Designing a minibinder against an XRE family regulator

The target is an XRE family transcriptional regulator from Actinomyces, possibly just one domain of the full protein. The site combines an exposed strand, the face of a neighboring helix and nearby loops.

The target sequence is: MPRLNPDHRTPAHFRTMREALGVSVSDLADALDVNPRSVRDWSTSTTAPAAAWAIIDKRAAWVTATLTATLDELAGQPDPDEVTLSVYATDEQAKRAGLDMTAREHRACVGILALCLMAEGYNVSIDYVPRDIT

The starting binder, 72 residues long, is: MEIRLEEIAGGITVSLSDAEYVRRLINAYAVARFRYPDNVRYLVFLDGRFYIFTAPADGDYSGVRVRVVRRR

The two are predicted to dock like this:
């Protein structure tokens, strides 16, 4: 396994994290008020600005905070019969719940959480929040 | 619908007795559900904070207990 220890965040790193966290080119471009071509360039050839990384890092921080909270609750307990993670089918549902991310971004982040919890040996499933809950 | 949860020093558990209100909170804001033989626990993210809601396994939300999840 090659060891990856860059001092700088490369275009490959930016693209990989953006895609993993479900952050689309168009949504990121809109959030930063830039042309989508700039976001694509940051994924291939140019250095992404600090403001773009701030958005990526905030999503990653939510994932790590949620994983930590989950593992802290599970610590010292018998394993639950199942762990169910909730996702939203639509951006409207996510907005009503007060999420600072789109439904797609949230689903991507929950997918990461699910894999981490499965790696810890838990019985994990993912299901939609009921549509008629505000 | 707005949750008004006062800060809970030392992790003291607070009971919530309005079953319909509690059900709505869980359905809207629970990120994770942990099923145990005699209870269900929900990790709820609301207003930038994590909470644990503990409900009886039979789904009676009238006796749900809530505590704040502490961060490192």
């Amino acid at each position: 396994m090659p060891r990856l220890n860059p001092d700088h965040r490369t275009p490959a790193h930016f693209r990989t994290m953006r895609e993993a966290l479900g952050v689309s080119v168009s949504d990121l471009a809109d959030a930063l008020d830039v042309n989508p071509r700039s976001v694509r360039d940051w994924s291939t050839s140019t250095t992404a600005p600090a403001a773009a990384w701030a958005i990526i890092d905030k999503r990653a921080a939510w994932v790590t905070a949620t994983l930590t909270a989950t593992l802290d609750e599970l610590a010292g307990q018998p394993d639950p019969d199942e762990v169910t993670l909730s996702v939203y089918a639509t951006d409207e549902q996510a907005k009503r719940a007060g999420l600072d991310m789109t439904a797609r971004e949230h689903r991507a982040c929950v997918g990461i959480l699910a894999l981490c919890l499965m790696a810890e040996g838990y019985n994990v499933s993912i299901d939609y929040v009921p549509r008629d809950i505000t | 619908m707005e949750i008004r949860l006062e800060e809970i020093a030392g992790g003291i558990t607070v009971s919530l007795s309005d079953a319909e209100y509690v059900r709505r909170l869980i359905n809207a804001y629970a990120v994770a559900r942990f099923r145990y033989p005699d209870n269900v626990r929900y990790l709820v993210f609301l207003d930038g904070r994590f909470y644990i809601f503990t409900a009886p396994a039979d789904g009676d939300y009238s006796g749900v207990r809530v505590r704040v999840v502490r961060r490192r």

The binder's second strand pairs with the target's backbone from D81 to S86, while its later strands face the target helix that runs through W62 and E73. Every structure and outcome here is a computed prediction, and nothing is measured in an assay. At each step, a script makes substitutions in the best binder so far, called the parent.

Q: What happens in step 1, with N to D at position 27, N to R at position 39 and Y to L at position 61?

A: Computed binding goes up, and this design becomes the parent. On the third strand, R39 forms a hydrogen bond to target Q77, where asparagine has no steady contact. Position 27 stays against target I133, and loop position 61 still has no steady partner. Arginine's reach may explain the gain, but it is not tested alone.

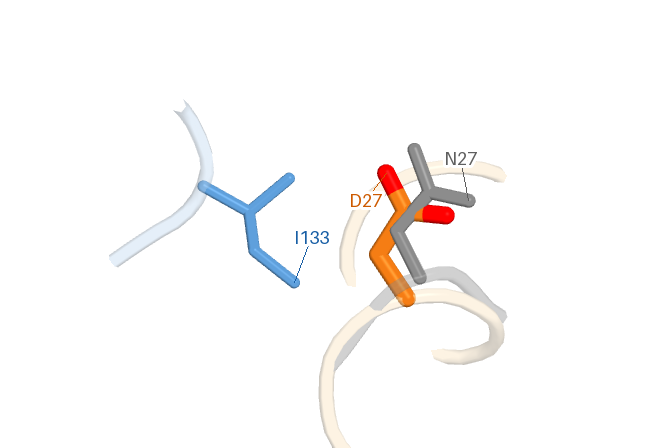
N to D at position 27 beside target I133, with the old side chain gray, the new one orange and the target blue. Only one of the repeated predictions is pictured each time, with dashes for its possible hydrogen bonds; the text counts only contacts that most of the models share.

Q: What about A to R at position 28, F to Y at position 45 and I to M at position 52 in step 2?

A: The modelled interface improves, and all three are carried forward. In the binder's helix, R28 keeps the backbone hydrogen bond to target Y88 and now lies against target R96 and A97, despite R96's like charge. Y45 and M52 preserve contacts with target W62 and E73, respectively. No single substitution can take the credit.

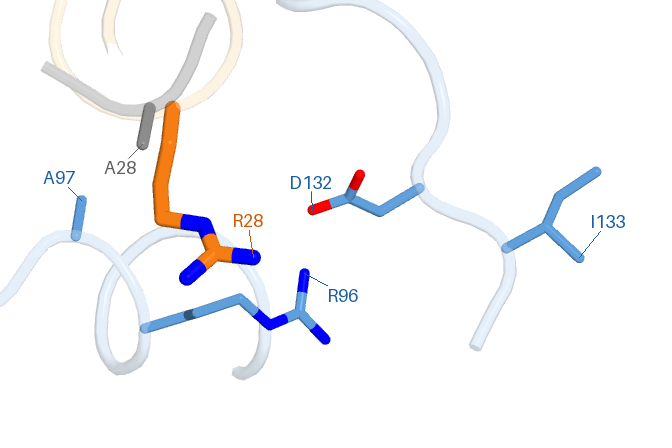
A to R at position 28, with target R96, A97, D132 and I133.

Q: How does step 3 fare, with L to Y at position 43?

A: Computed binding goes down sharply, so the parent stays. Leucine on the third strand rests against target T70, whereas the tyrosine variant cannot be placed reliably on the target. The ring is probably too large for this space.

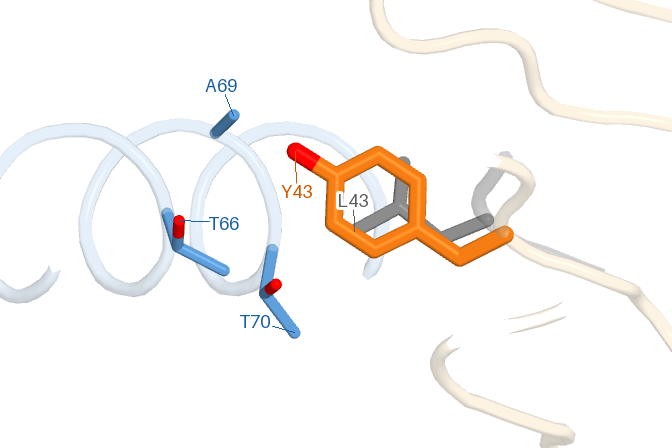
L to Y at position 43, with target T66, A69 and T70.

Q: What does Y to R at position 36 do in step 4?

A: It is computed to be unfavorable. Like tyrosine, arginine on the second strand touches target P80 and bonds to the backbone of target P78. However, it leaves target Q77, and binder R39 loses its hydrogen bond there too. The ring may help organize this corner.

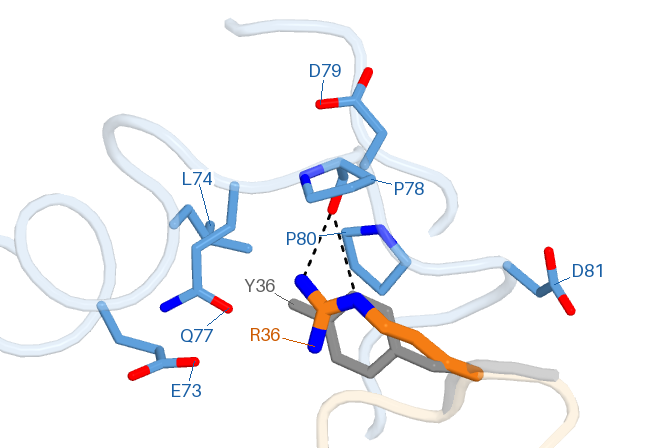
Y to R at position 36, with target Q77, P78 and P80.

Q: Step 5 changes F to T at position 50. What follows?

A: The variant is expected to be a much weaker binder. From the fourth strand, phenylalanine covers A65, T66 and A69 on the target helix, while threonine holds no steady contact. These small target side chains seem to offer a shallow surface suited to a broad ring.

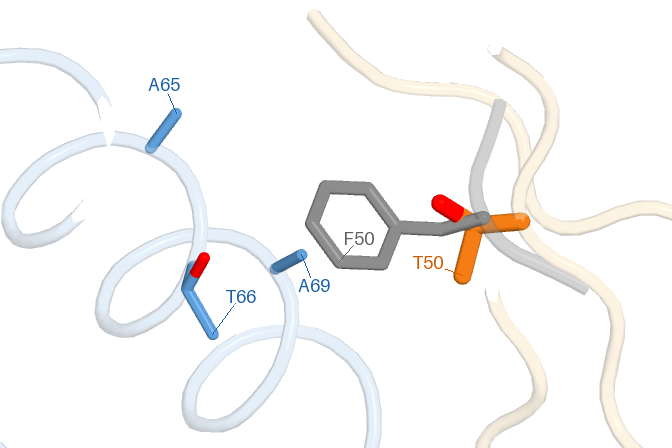
F to T at position 50, with target A65, T66 and A69.

Q: And R to Q at position 33 in step 6?

A: Computed binding is about the same, and the parent is retained. Glutamine gives up arginine's side-chain contact with target T84 but keeps the backbone hydrogen bond. That suggests strand pairing matters more here than the side chain.

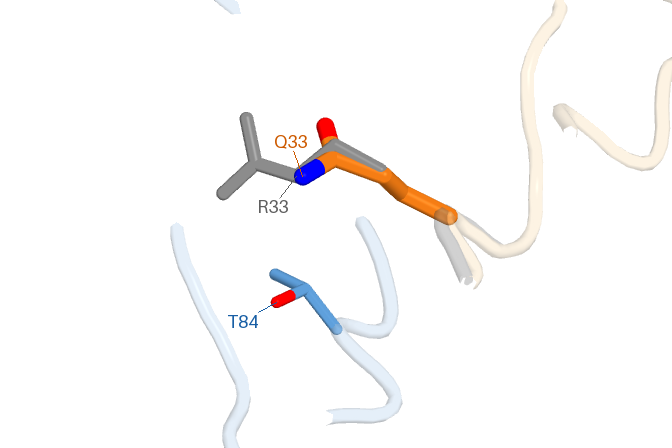
R to Q at position 33, with target T84.

Q: Step 7 combines F to L at position 34, R to Q at position 39 and R to I at position 67. How does it compare?

A: The modelled interface deteriorates. The smaller L34 still meets target L74 and V83 but no longer reaches T70 or P80. Q39 loses the hydrogen bond to target Q77, and I67 cannot make the salt bridge to target E73. Any of these could contribute.

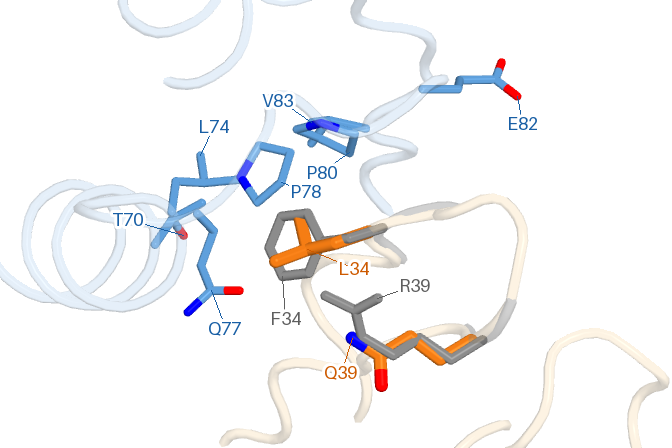
F to L at position 34 and R to Q at position 39, with target T70, L74, Q77, P80 and V83.

Q: What comes of R to F at position 28, R to Q at position 35 and R to K at position 67 in step 8?

A: Computed binding goes down. F28 adds contacts with target Q93 and V129, and Q35 preserves the backbone pairing with target D81 and E82. Although still positive, K67 loses the salt bridge to target E73, perhaps because lysine lacks arginine's reach and forked tip.

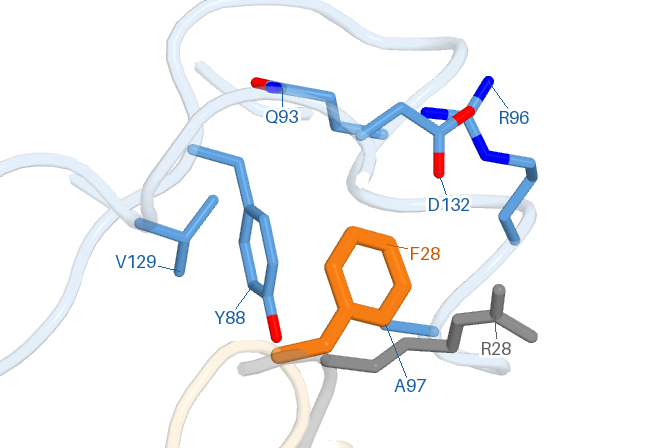
R to F at position 28, with target Y88, Q93, R96, A97 and V129.

Q: How does R to F at position 28 fare alone, in step 9?

A: This too is computed to be unfavorable. The ring retains arginine's contacts with target R96 and A97 and also meets target Y88, Q93, V129 and I133. With a wider footprint and a like-charge pairing removed, the contacts do not explain the decline.

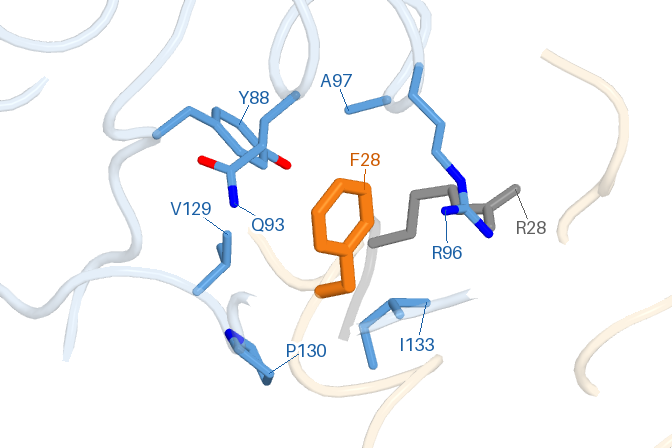
R to F at position 28, with target Y88, R96, V129 and I133.

Q: What is the effect of R to L at position 71 in step 10?

A: The variant is expected to be a stronger binder and becomes the parent. Arginine in this terminal loop only grazes target A65, whereas leucine settles against target A69. A nonpolar side chain plausibly suits this alanine-bearing surface, outweighing a lost hydrogen bond between binder Y36 and target P78.

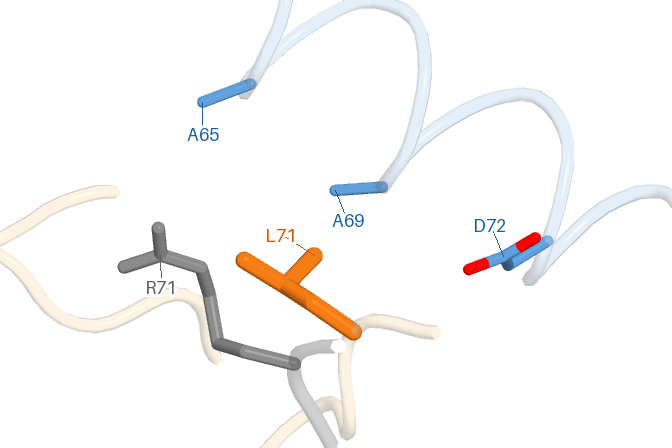
R to L at position 71, with target A65, A69 and D72.

Q: Step 11 brings R to E at position 24, D to Q at position 27 and R to D at position 67. What happens?

A: Computed binding goes down. Position 24 loses a glancing contact with target T134, and position 27 shifts from target P130 to I133. D67 gives up the salt bridge to target E73 and may repel that acidic residue, though its share of the loss is not isolated.

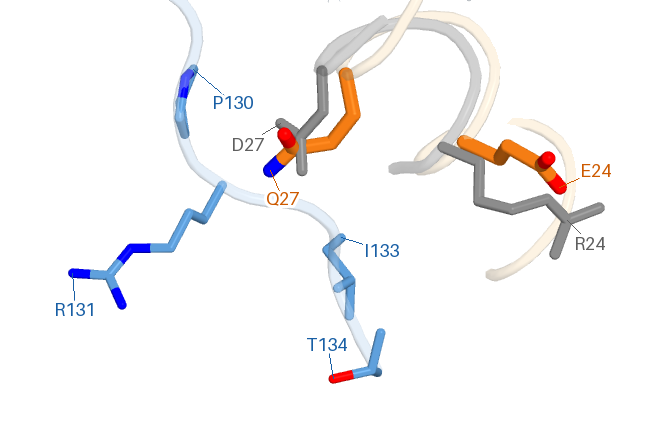
D to Q at position 27 and R to E at position 24, with target P130, I133 and T134.

Q: What about A to F at position 30, V to N at position 31 and Y to N at position 36 in step 12?

A: The modelled interface deteriorates greatly. Backbone bonds to target S86 survive, F30 adds side-chain contact there, and N36 touches target P80 and bonds to P78. However, polar N31 loses valine's contact with target W62. That lost nonpolar pairing is one plausible cause.

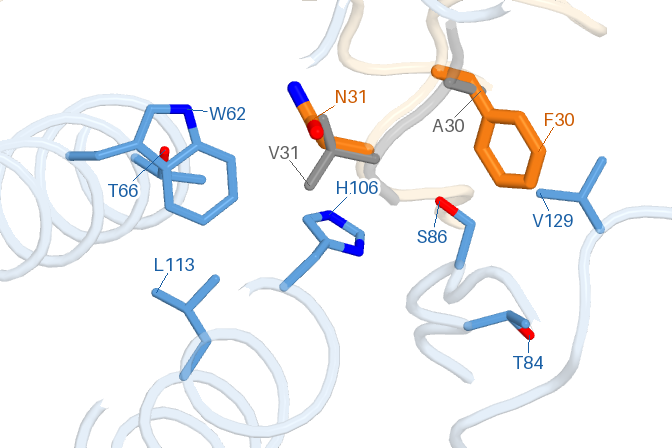
V to N at position 31 and A to F at position 30, with target W62, S86 and L113.

Q: How does step 13 turn out, with A to L at position 32, F to L at position 50 and R to V at position 67?

A: The combination is computed to be strongly unfavorable. L32 makes fuller contact with target L85, but L50 only brushes target A69, leaving the rest of phenylalanine's patch. V67 also loses the salt bridge to target E73. These losses may add up, and L32 could itself crowd the paired strands.

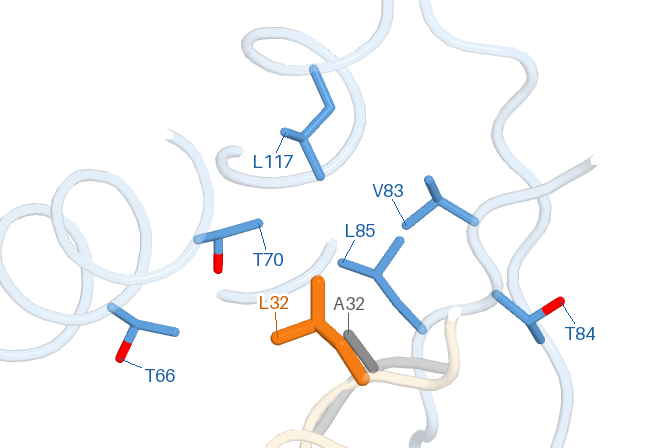
A to L at position 32, with target V83, T84 and L85.

Q: Step 14 makes R to M at position 33, F to K at position 50 and L to G at position 71. With what result?

A: Computed binding goes down steeply. M33 stays paired with target T84, without the side-chain hydrogen bond, while K50 and G71 both let go of the target helix. Binder V31, L43 and Y45 lose their helix contacts too, suggesting that the whole nonpolar face loosens.

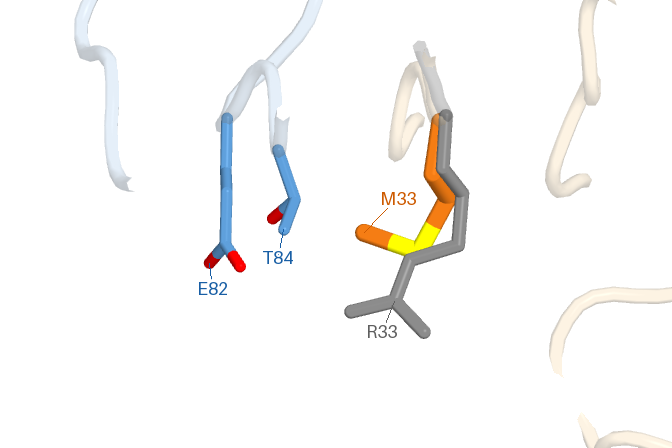
R to M at position 33, with target E82 and T84.

Q: What follows V to A at position 31, R to H at position 33 and Y to Q at position 45 in step 15?

A: This is expected to be a far weaker binder. No dependable bound arrangement emerges, so the new contacts are unknown. In the parent, V31 and Y45 both touch target W62, and smaller or more polar replacements may leave that tryptophan poorly covered.

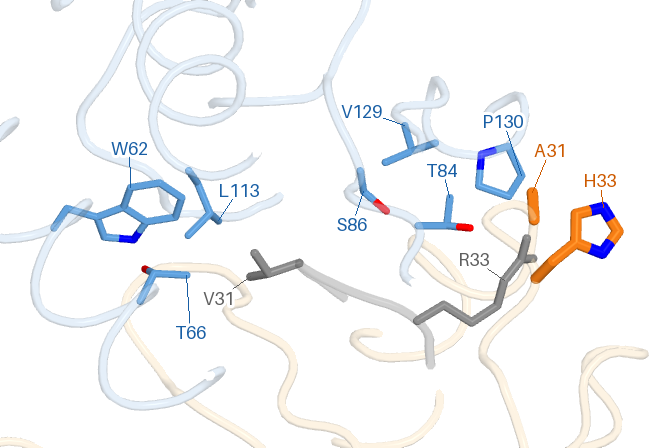
R to H at position 33 and V to A at position 31, laid onto the parent's pose, with target W62, T84 and S86.

Q: How do D to N at position 27, Y to K at position 29 and F to L at position 50 fare in step 16?

A: The modelled interface deteriorates. N27 stays against target P130, and K29 adds a hydrogen bond to the backbone of target A97. L50 again only skims target A69, which binder L71 now leaves. The decline is smaller than in step 13, so the substitutions accompanying L50 evidently matter.

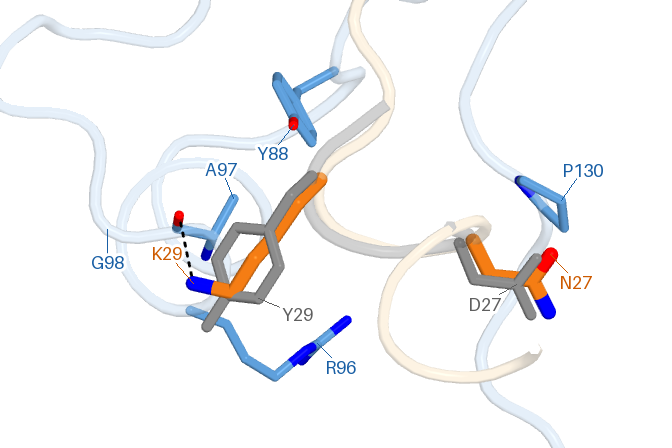
Y to K at position 29 and D to N at position 27, with target A97 and P130.

Q: What does L to A at position 43 do in step 17?

A: Computed binding goes down by a large margin. Alanine no longer reaches target T70, and binder V31 and F50 lose contact with target W62 and A65, respectively. Together with the tyrosine result, this suggests a space that needs filling but tolerates little extra bulk.

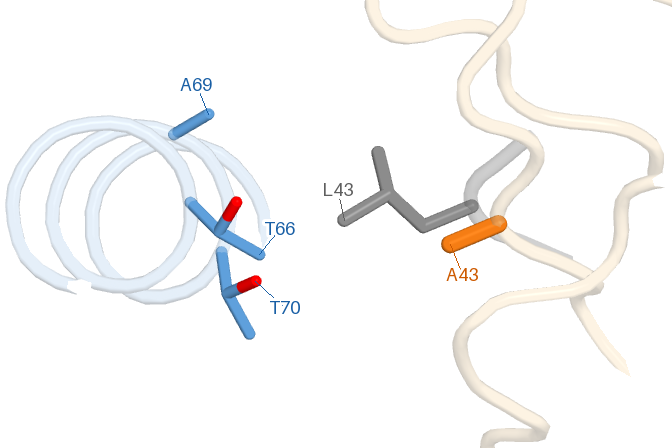
L to A at position 43, with target T66, A69 and T70.

Q: Step 18 joins R to Q at position 33, R to H at position 35 and Y to T at position 36. How does it do?

A: It is computed to be highly unfavorable. Backbone pairing persists and T36 still meets target P80, but Q33 loses the side-chain contacts with target T84, and binder F34 leaves P80. Since Q33 changes little in an earlier parent, suspicion falls on the other substitutions or the combination.

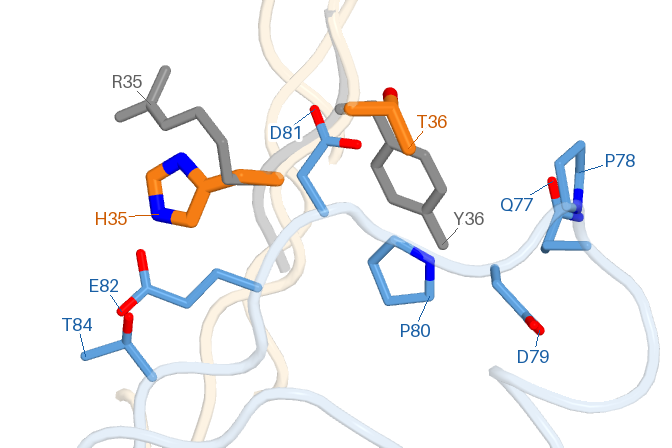
R to H at position 35 and Y to T at position 36, with target P80, D81 and E82.

Q: What happens with R to E at position 28, Y to L at position 29 and Y to F at position 36 in step 19?

A: The variant is expected to be a weaker binder. E28 keeps the backbone bond to target Y88 but loses target A97, and it forms no salt bridge with nearby target R96. L29 and F36 retain their partners, target A97 and P80. Binder L43 also leaves target T70, so the cause is hard to assign.

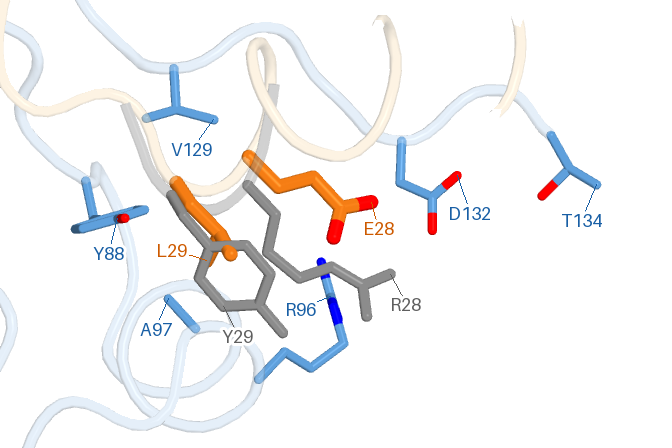
R to E at position 28 and Y to L at position 29, with target Y88, R96 and A97.

The best design comes from step 10 and also carries the substitutions from steps 1 and 2. It is expected to be a far stronger binder than the starting design.

Its sequence is: MEIRLEEIAGGITVSLSDAEYVRRLIDRYAVARFRYPDRVRYLVYLDGRFYMFTAPADGDLSGVRVRVVRLR

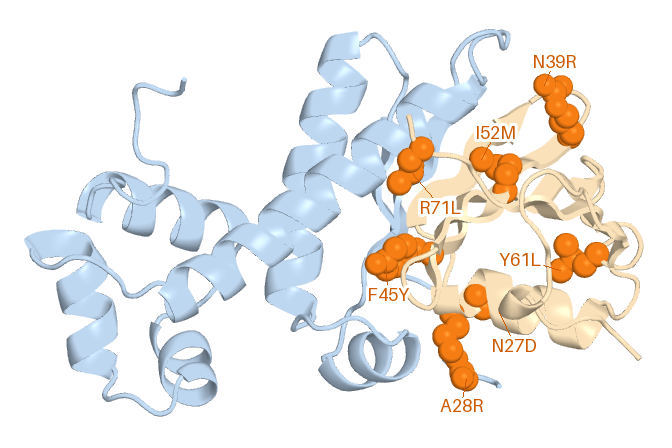
The final complex, with the target pale blue, the binder pale orange and side chains that differ from the start as orange spheres.

The predictions favor a binder that pairs its backbone with the target strand through positions 31, 33 and 35 and lays a nonpolar face over the adjacent helix. Single substitutions give the clearest guidance: a medium-sized leucine at binder position 43, a broad phenylalanine at 50 and leucine at 71. They also favor tyrosine over arginine at 36 and arginine over phenylalanine at 28, while 33 tolerates glutamine.

Combined substitutions give less certain support for binder V31 and an aromatic residue at 45 against target W62, and for binder F34 between the target's helix and strand. The same goes for arginines at binder positions 39 and 67, reaching target Q77 and E73. The predictions argue against making position 43 much larger or smaller, removing the ring at 50, or giving up the salt bridge at 67.